Interviewer: The target is a DUF3168 domain-containing protein from a Planctomycetota bacterium.

Target sequence: MSFHDDLVLQLRADLAQALSVPAIAVYAGREPQKVTRQGLEVWILPLQTEQRGRGGGDQVKVHPYELHVRLKARREGDKTGAAQLDTVRQALETLRQRYDGTRPFASALPSLIAVRVEEASLDDDAGDDDLLDGALLLRALER

Starting minibinder: SSIKDSLEKGYAIVYLNGKPIKLDLTNYEYVEEPNGKAIVMLPTGEKNPDGTNKVTVYIIDTKTDKVLFKSEV

Computed backbone of the complex, before any changes:
Amino acid sequence: MSFHDDLVLQLRADLAQALSVPAIAVYAGREPQKVTRQGLEVWILPLQTEQRGRGGGDQVKVHPYELHVRLKARREGDKTGAAQLDTVRQALETLRQRYDGTRPFASALPSLIAVRVEEASLDDDAGDDDLLDGALLLRALER
Amino acid sequence: SSIKDSLEKGYAIVYLNGKPIKLDLTNYEYVEEPNGKAIVMLPTGEKNPDGTNKVTVYIIDTKTDKVLFKSEV
């Protein structure tokens, strides 16, 4: 099993625990065509792996992932819109604190140096899909 | 204090379990500093069995200069 496969396995379980959501609510790969479940979900979008490091030395592989925290929004007349935005915002902060400059999964992934979190964004307009989406860029550093 | 800014002078003083230690940055293998934390890989001078250079990895809180994590890989 590749480092990517092992990391995604660990991330899915850890994200479910961190946000107190069922395992079915955390998924990786292509964007689903429709989100119908109520409650928080996390979509893990793997991006292209890069190699970095000082010239002439051993390299570090960087595995970037977008973590999309998603919530099926209620319509304007619901009066719960501010609470829904706050729910996604709090989830993003929870994930930032958990993954920014930390080394999770040390036992399962001994070649993992660390993870970091860059940039968070939250689209406060649910759009035609009634779906709030907040995203973090997670980067996992592999030796 | 920023570890990236310390690369020019070639060293940084950080605290491991309350004790000051001096990191030799002259031959670092990797430095990255997200959001007030530094991730630093320094060579030990030894090699792993697979022929890669053995490194010490530090994660440092740059606001306090405390080492949050130290390991070899």

Designer: The structures and the effect of every swap are computed predictions, not measurements.

Interviewer: What happens when the binder takes P34I and V73Q together?

Designer: Predicted binding is improved. In binder strand 3, proline rests against target R116, while isoleucine makes a backbone hydrogen bond to it and touches target E118. At the binder's C-terminus, valine leans on target R143. Glutamine bonds to R143 through its own backbone, hydrogen-bonds to the backbone of target I113 and touches target R103. Either swap could be responsible, and both enter the template, the best design so far.

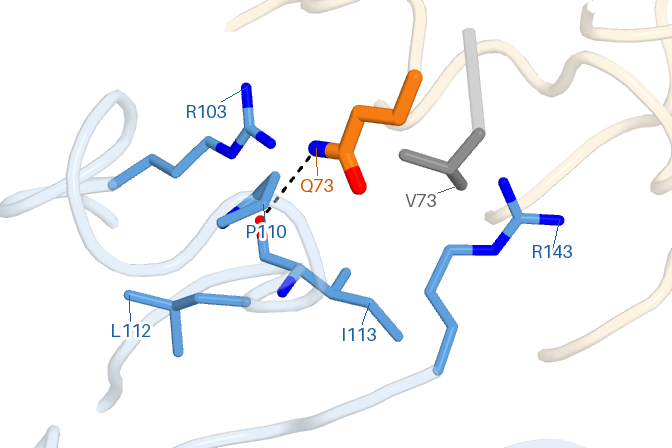
V73Q near target R103, I113 and R143, with the old side chain gray, the new one orange and target residues blue. Here and below, any dashes link polar atoms that lie close in one sampled model; the text counts only contacts that most of the models share.

Interviewer: How does E29Y fare on that template?

Designer: Predicted binding is essentially unchanged. This strand 3 glutamate only grazes the target, whereas tyrosine lies against target G57 and D58. Binder N53 gains a hydrogen bond to D58, but binder K37 loses its salt bridge to target D100. Gains and losses may cancel, and the template stays.

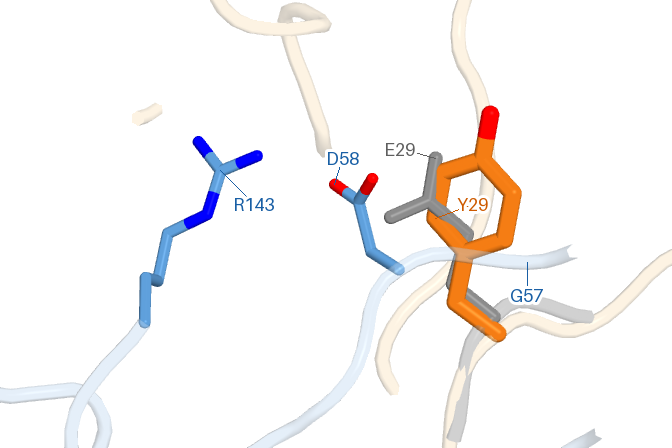
E29Y beside target G57, D58 and R143.

Interviewer: What about E32H with V55A?

Designer: That pair greatly reduces predicted binding and is dropped. Binder E32, in strand 3, forms salt bridges with target R116 and R139, and binder V55, in strand 5, touches target R143. The altered binder cannot be placed reliably, so its contacts are unknown. Losing the charge, the bulk or both could be the cause.

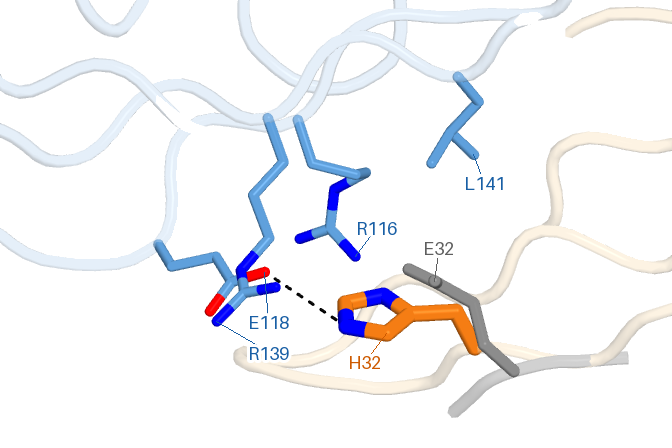
E32H with target R116, E118, R139 and L141.

Interviewer: And I39L, in strand 4?

Designer: It improves predicted binding, and L39 joins the template. Isoleucine sits against target R116, while leucine only brushes target I113, A114, R116 and L141. Meanwhile binder K37 gains a backbone hydrogen bond to R116. Moving the side chain's branch away from the backbone may let the neighboring residues settle better against the target.

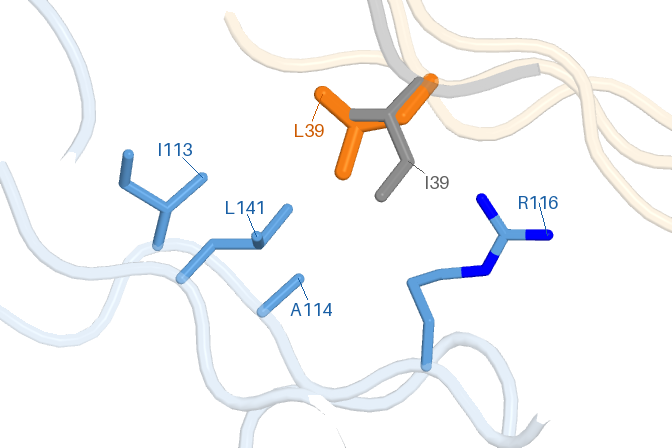
I39L among target I113, A114, R116 and L141.

Interviewer: What does E29L do?

Designer: Predicted binding is improved, making this design the template. Glutamate makes only glancing contacts, whereas leucine rests on target D58, and binder N53 gains a hydrogen bond to that aspartate. Removing a negative charge near D58 may help. However, tyrosine does much the same without a net benefit, so the contacts don't fully explain leucine's advantage.

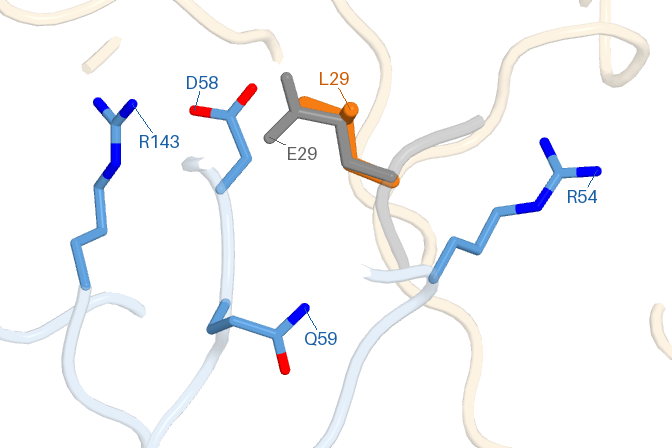
E29L near target R54, D58, Q59 and R143.

Interviewer: Suppose N53D and Q73L come together.

Designer: Predicted binding is about unchanged, and neither is kept. Binder loop residue 53 loses its hydrogen bond to target D58. Binder residue 73 gives up its contact with target R103 and its bond to target I113, lying against I113 and target R143 instead. Both positions retain their backbone hydrogen bonds to R143, which may explain the tolerance.

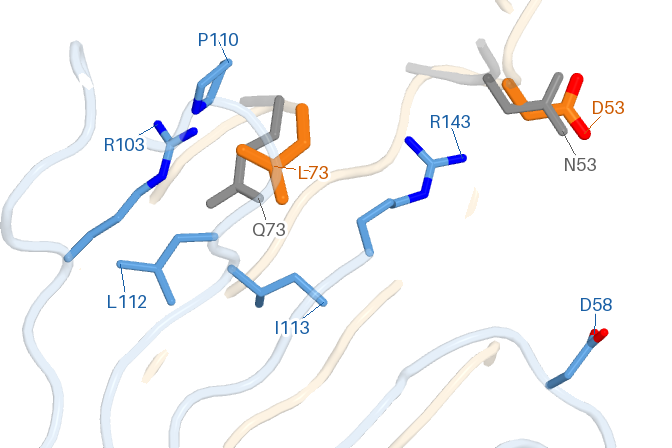
Q73L and N53D with target D58, R103, I113 and R143.

Interviewer: How does E32L do alone?

Designer: It reduces predicted binding, so E32 stays. Leucine still touches target R116 and makes a backbone hydrogen bond to it, but the salt bridges to target R116 and R139 are gone. This suggests that the two arginines are better served by a negative charge than by a hydrophobic group of similar size.

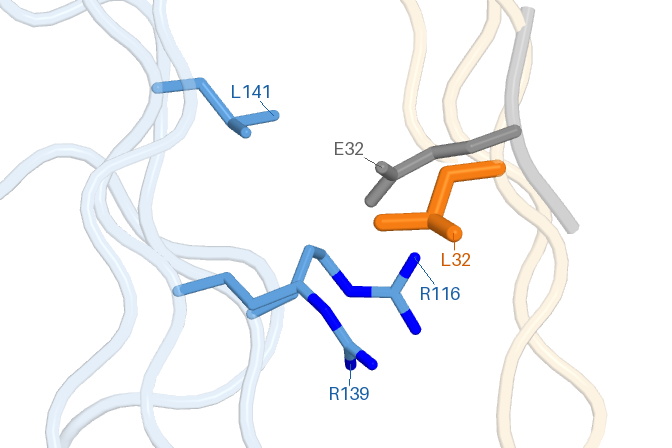
E32L beside target R116, R139 and L141.

Interviewer: What comes of I34F?

Designer: Predicted binding is reduced, and the template keeps isoleucine. Binder I34 contacts target E118 and R139 and makes a backbone hydrogen bond to target R116. Phenylalanine lies instead against target D100, G101 and R116, without that bond. Binder E32 also loses its bridge to R139, and binder K37 its bond to R116. The larger ring seems to unsettle the surrounding polar network.

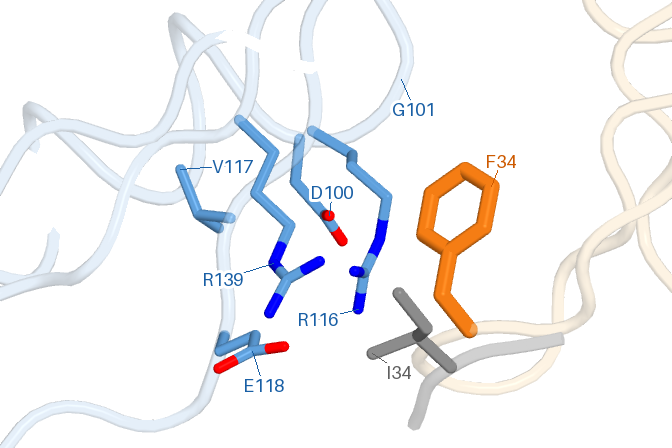
I34F among target D100, G101, R116, E118 and R139.

Interviewer: And Y30I, in the same binder strand?

Designer: Predicted binding is sharply reduced, so the tyrosine remains. Its side chain spans target R52 and V60, while isoleucine reaches only V60. An aromatic ring offers a broad face for an arginine to lie against, which a shorter, branched group probably cannot replace. A new salt bridge from binder E32 to R52 does not make up the loss.

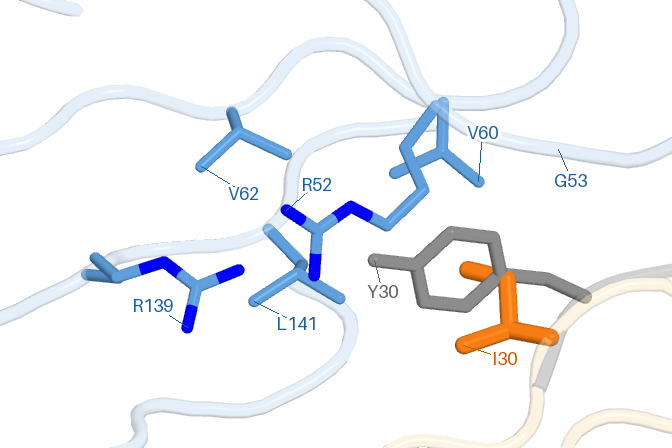
Y30I with target R52, V60, V62 and L141.

Interviewer: What is the effect of Y28K?

Designer: It leaves predicted binding roughly unchanged, and the template stands. This loop tyrosine lies along target R54 and bonds to it through the backbone. Lysine hardly meets R54, and binder T26 loses its own backbone bond there. These contacts appear to contribute little, although a new one between binder F69 and target T102 might compensate.

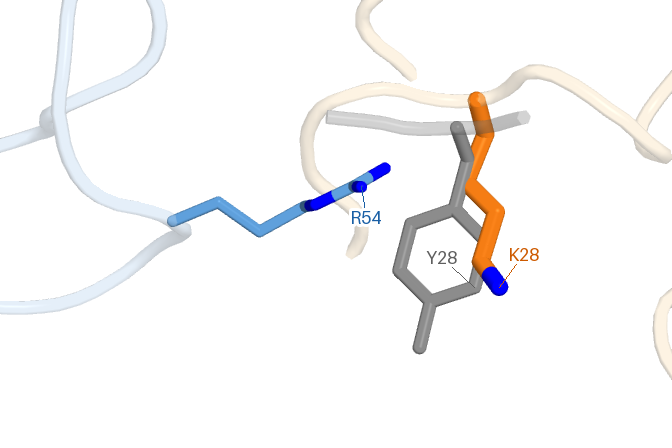
Y28K beside target R54.

Interviewer: How about L29R?

Designer: Predicted binding is reduced, and leucine is retained. Where leucine sits against target D58, arginine only skims target G53, R54, G56 and D58. An opposite charge nearby does not guarantee a salt bridge, and none forms here. The likely cost is the loss of a steady contact.

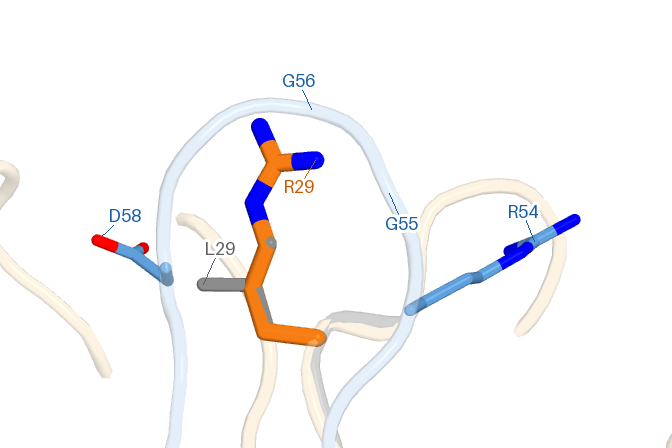
L29R near target R54, G55, G56 and D58.

Interviewer: What does Q73L do without N53D?

Designer: Predicted binding is nearly unchanged, so glutamine stays. Leucine again trades the contact with target R103 and the hydrogen bond to target I113 for nonpolar contact with I113 and target R143, keeping its backbone bond to R143. Binder S71 picks up a hydrogen bond to R103. This position apparently accepts either chemistry.

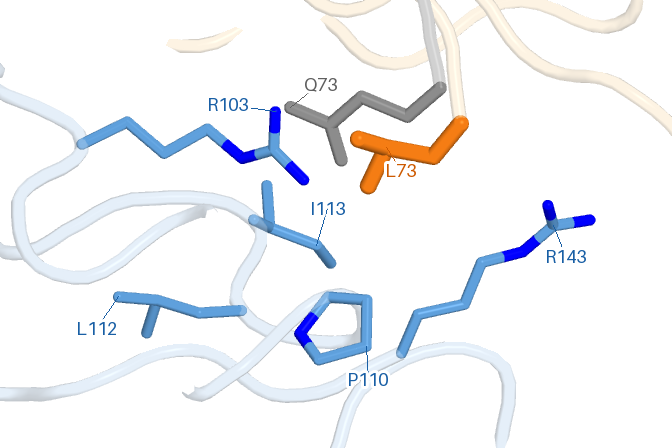
Q73L among target R103, L112, I113 and R143.

Interviewer: What if L39I restores the starting residue there?

Designer: Predicted binding is greatly reduced, and L39 is kept. In this template leucine touches target L141, while isoleucine touches both L141 and target R116. The contacts alone don't explain so large an effect. Still, both comparisons at this position favor leucine, suggesting that shape matters more than reaching an extra residue.

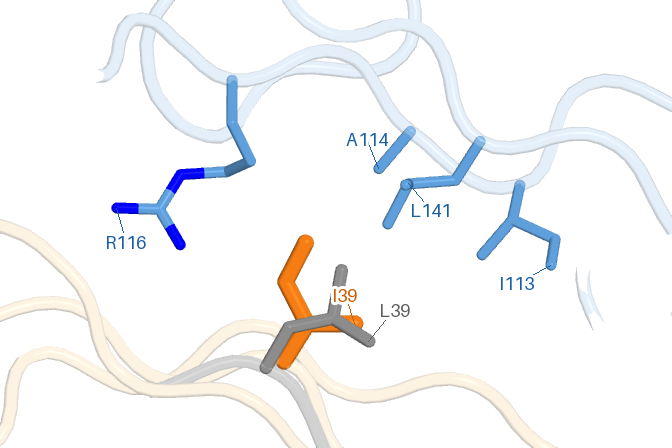
L39I with target I113, A114, R116 and L141.

Interviewer: How does a design with L29F and M41I fare?

Designer: Its predicted binding is much reduced, and neither swap carries forward. Phenylalanine meets target D58, as leucine does. In binder strand 4, methionine contacts target V60, whereas isoleucine contacts target I113. Binder N35 also loses its hydrogen bond to the backbone of target E118. Losing methionine's flexible reach may matter, but the two swaps cannot be separated.

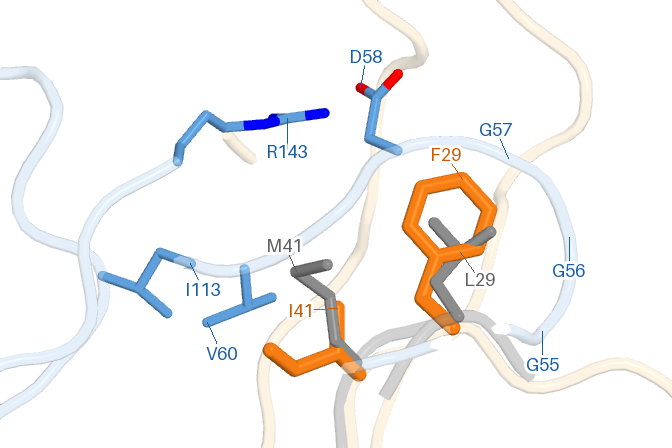
L29F and M41I near target D58, V60, I113 and R143.

Interviewer: And L29F paired with Q73A?

Designer: This strongly reduces predicted binding, leaving the template as it is. Phenylalanine keeps the contact with target D58 and adds a bond between its backbone and that of target R54. Alanine retains the backbone bond to target R143 but no longer reaches target R103 or I113. Its small size could be the problem, yet both designs containing L29F fare poorly, so the ring is suspect too.

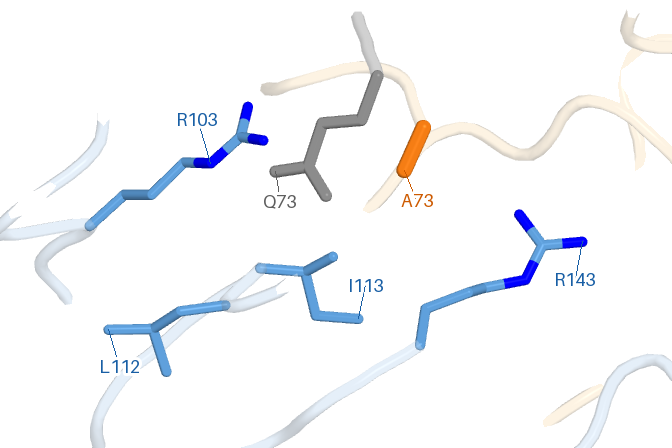
Q73A beside target R103, L112, I113 and R143.

Interviewer: What happens with Y28E and M41Y?

Designer: Predicted binding is reduced by a wide margin, and the pair is set aside. Glutamate keeps the backbone bond to target R54 and adds a salt bridge with it. Tyrosine keeps methionine's contact with target V60 and adds target I113. These contacts look favorable and don't account for the result. The ring may fit poorly at binder position 41, but no design isolates that swap.

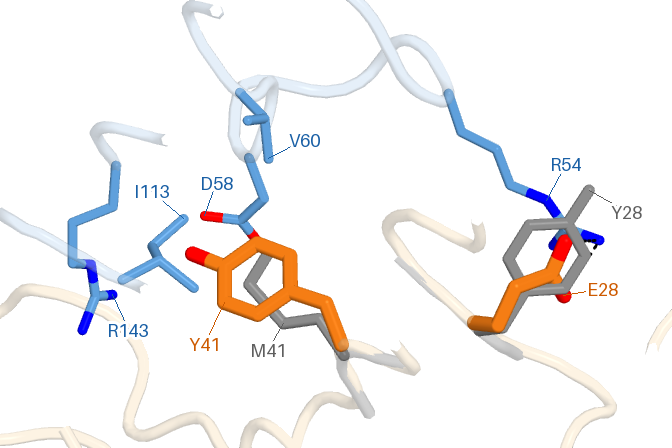
M41Y and Y28E with target R54, V60 and I113.

Interviewer: What about Y28D with L29D?

Designer: Predicted binding is heavily reduced, and neither is adopted. Binder residue 28 leaves target R54 for a backbone bond with target G56, and binder T26 loses R54 as well. Binder residue 29 loses target D58 and finds no stable partner. Adjacent aspartates may be repelled by D58, though their separate effects are unknown.

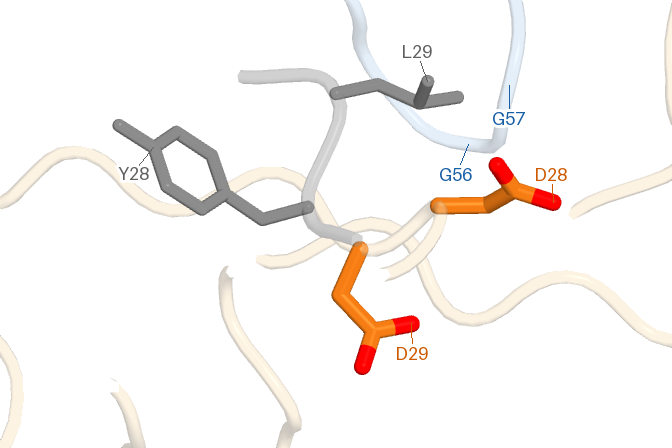
Y28D and L29D near target G56 and G57, with the old binder laid onto the new pose.

Interviewer: Which design comes out best overall?

Designer: The template carrying E29L, P34I, I39L and V73Q. Its predicted binding is greatly improved over the start, and its interface is modelled with confidence.

Its sequence: SSIKDSLEKGYAIVYLNGKPIKLDLTNYLYVEEINGKALVMLPTGEKNPDGTNKVTVYIIDTKTDKVLFKSEQ

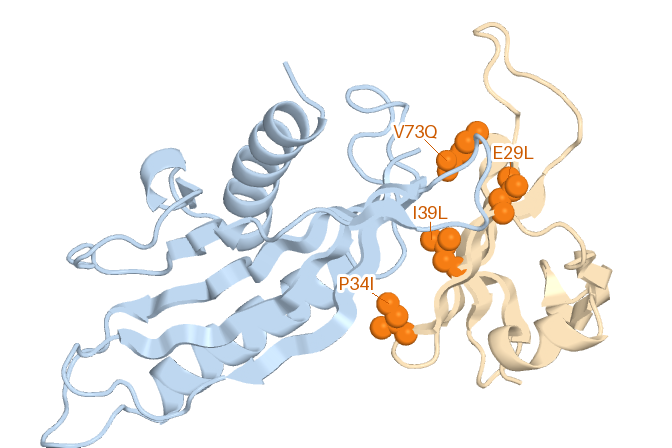
The whole final complex, with the target pale blue, the binder pale orange and the side chains that differ from the start as orange spheres.

Interviewer: So what does this target want from a binder?

Designer: The predictions favor a binder strand 3 that matches the target's arginines. That means an aromatic Y30 against target R52 and V60, an acidic E32 bridging target R116 and R139, and a compact I34 whose backbone bonds to R116. They also favor leucine at binder position 29, against target D58, and at 39, against target L141.

Methionine is the safest choice at binder position 41, beside target V60, although its replacements appear only in paired swaps. Binder position 73 takes glutamine or leucine near target I113 and R143, while the binder loops tolerate lysine at 28 and, alongside Q73L, aspartate at 53.

On the binder, the predictions argue against removing the charge at 32, trading the ring at 30 for isoleucine, or placing phenylalanine at 34, isoleucine at 39 or arginine at 29. With less certainty, they discourage phenylalanine at 29, alanine at 73 and paired aspartates at 28 and 29. They favor suitable shape and well-placed charge over simply adding contacts.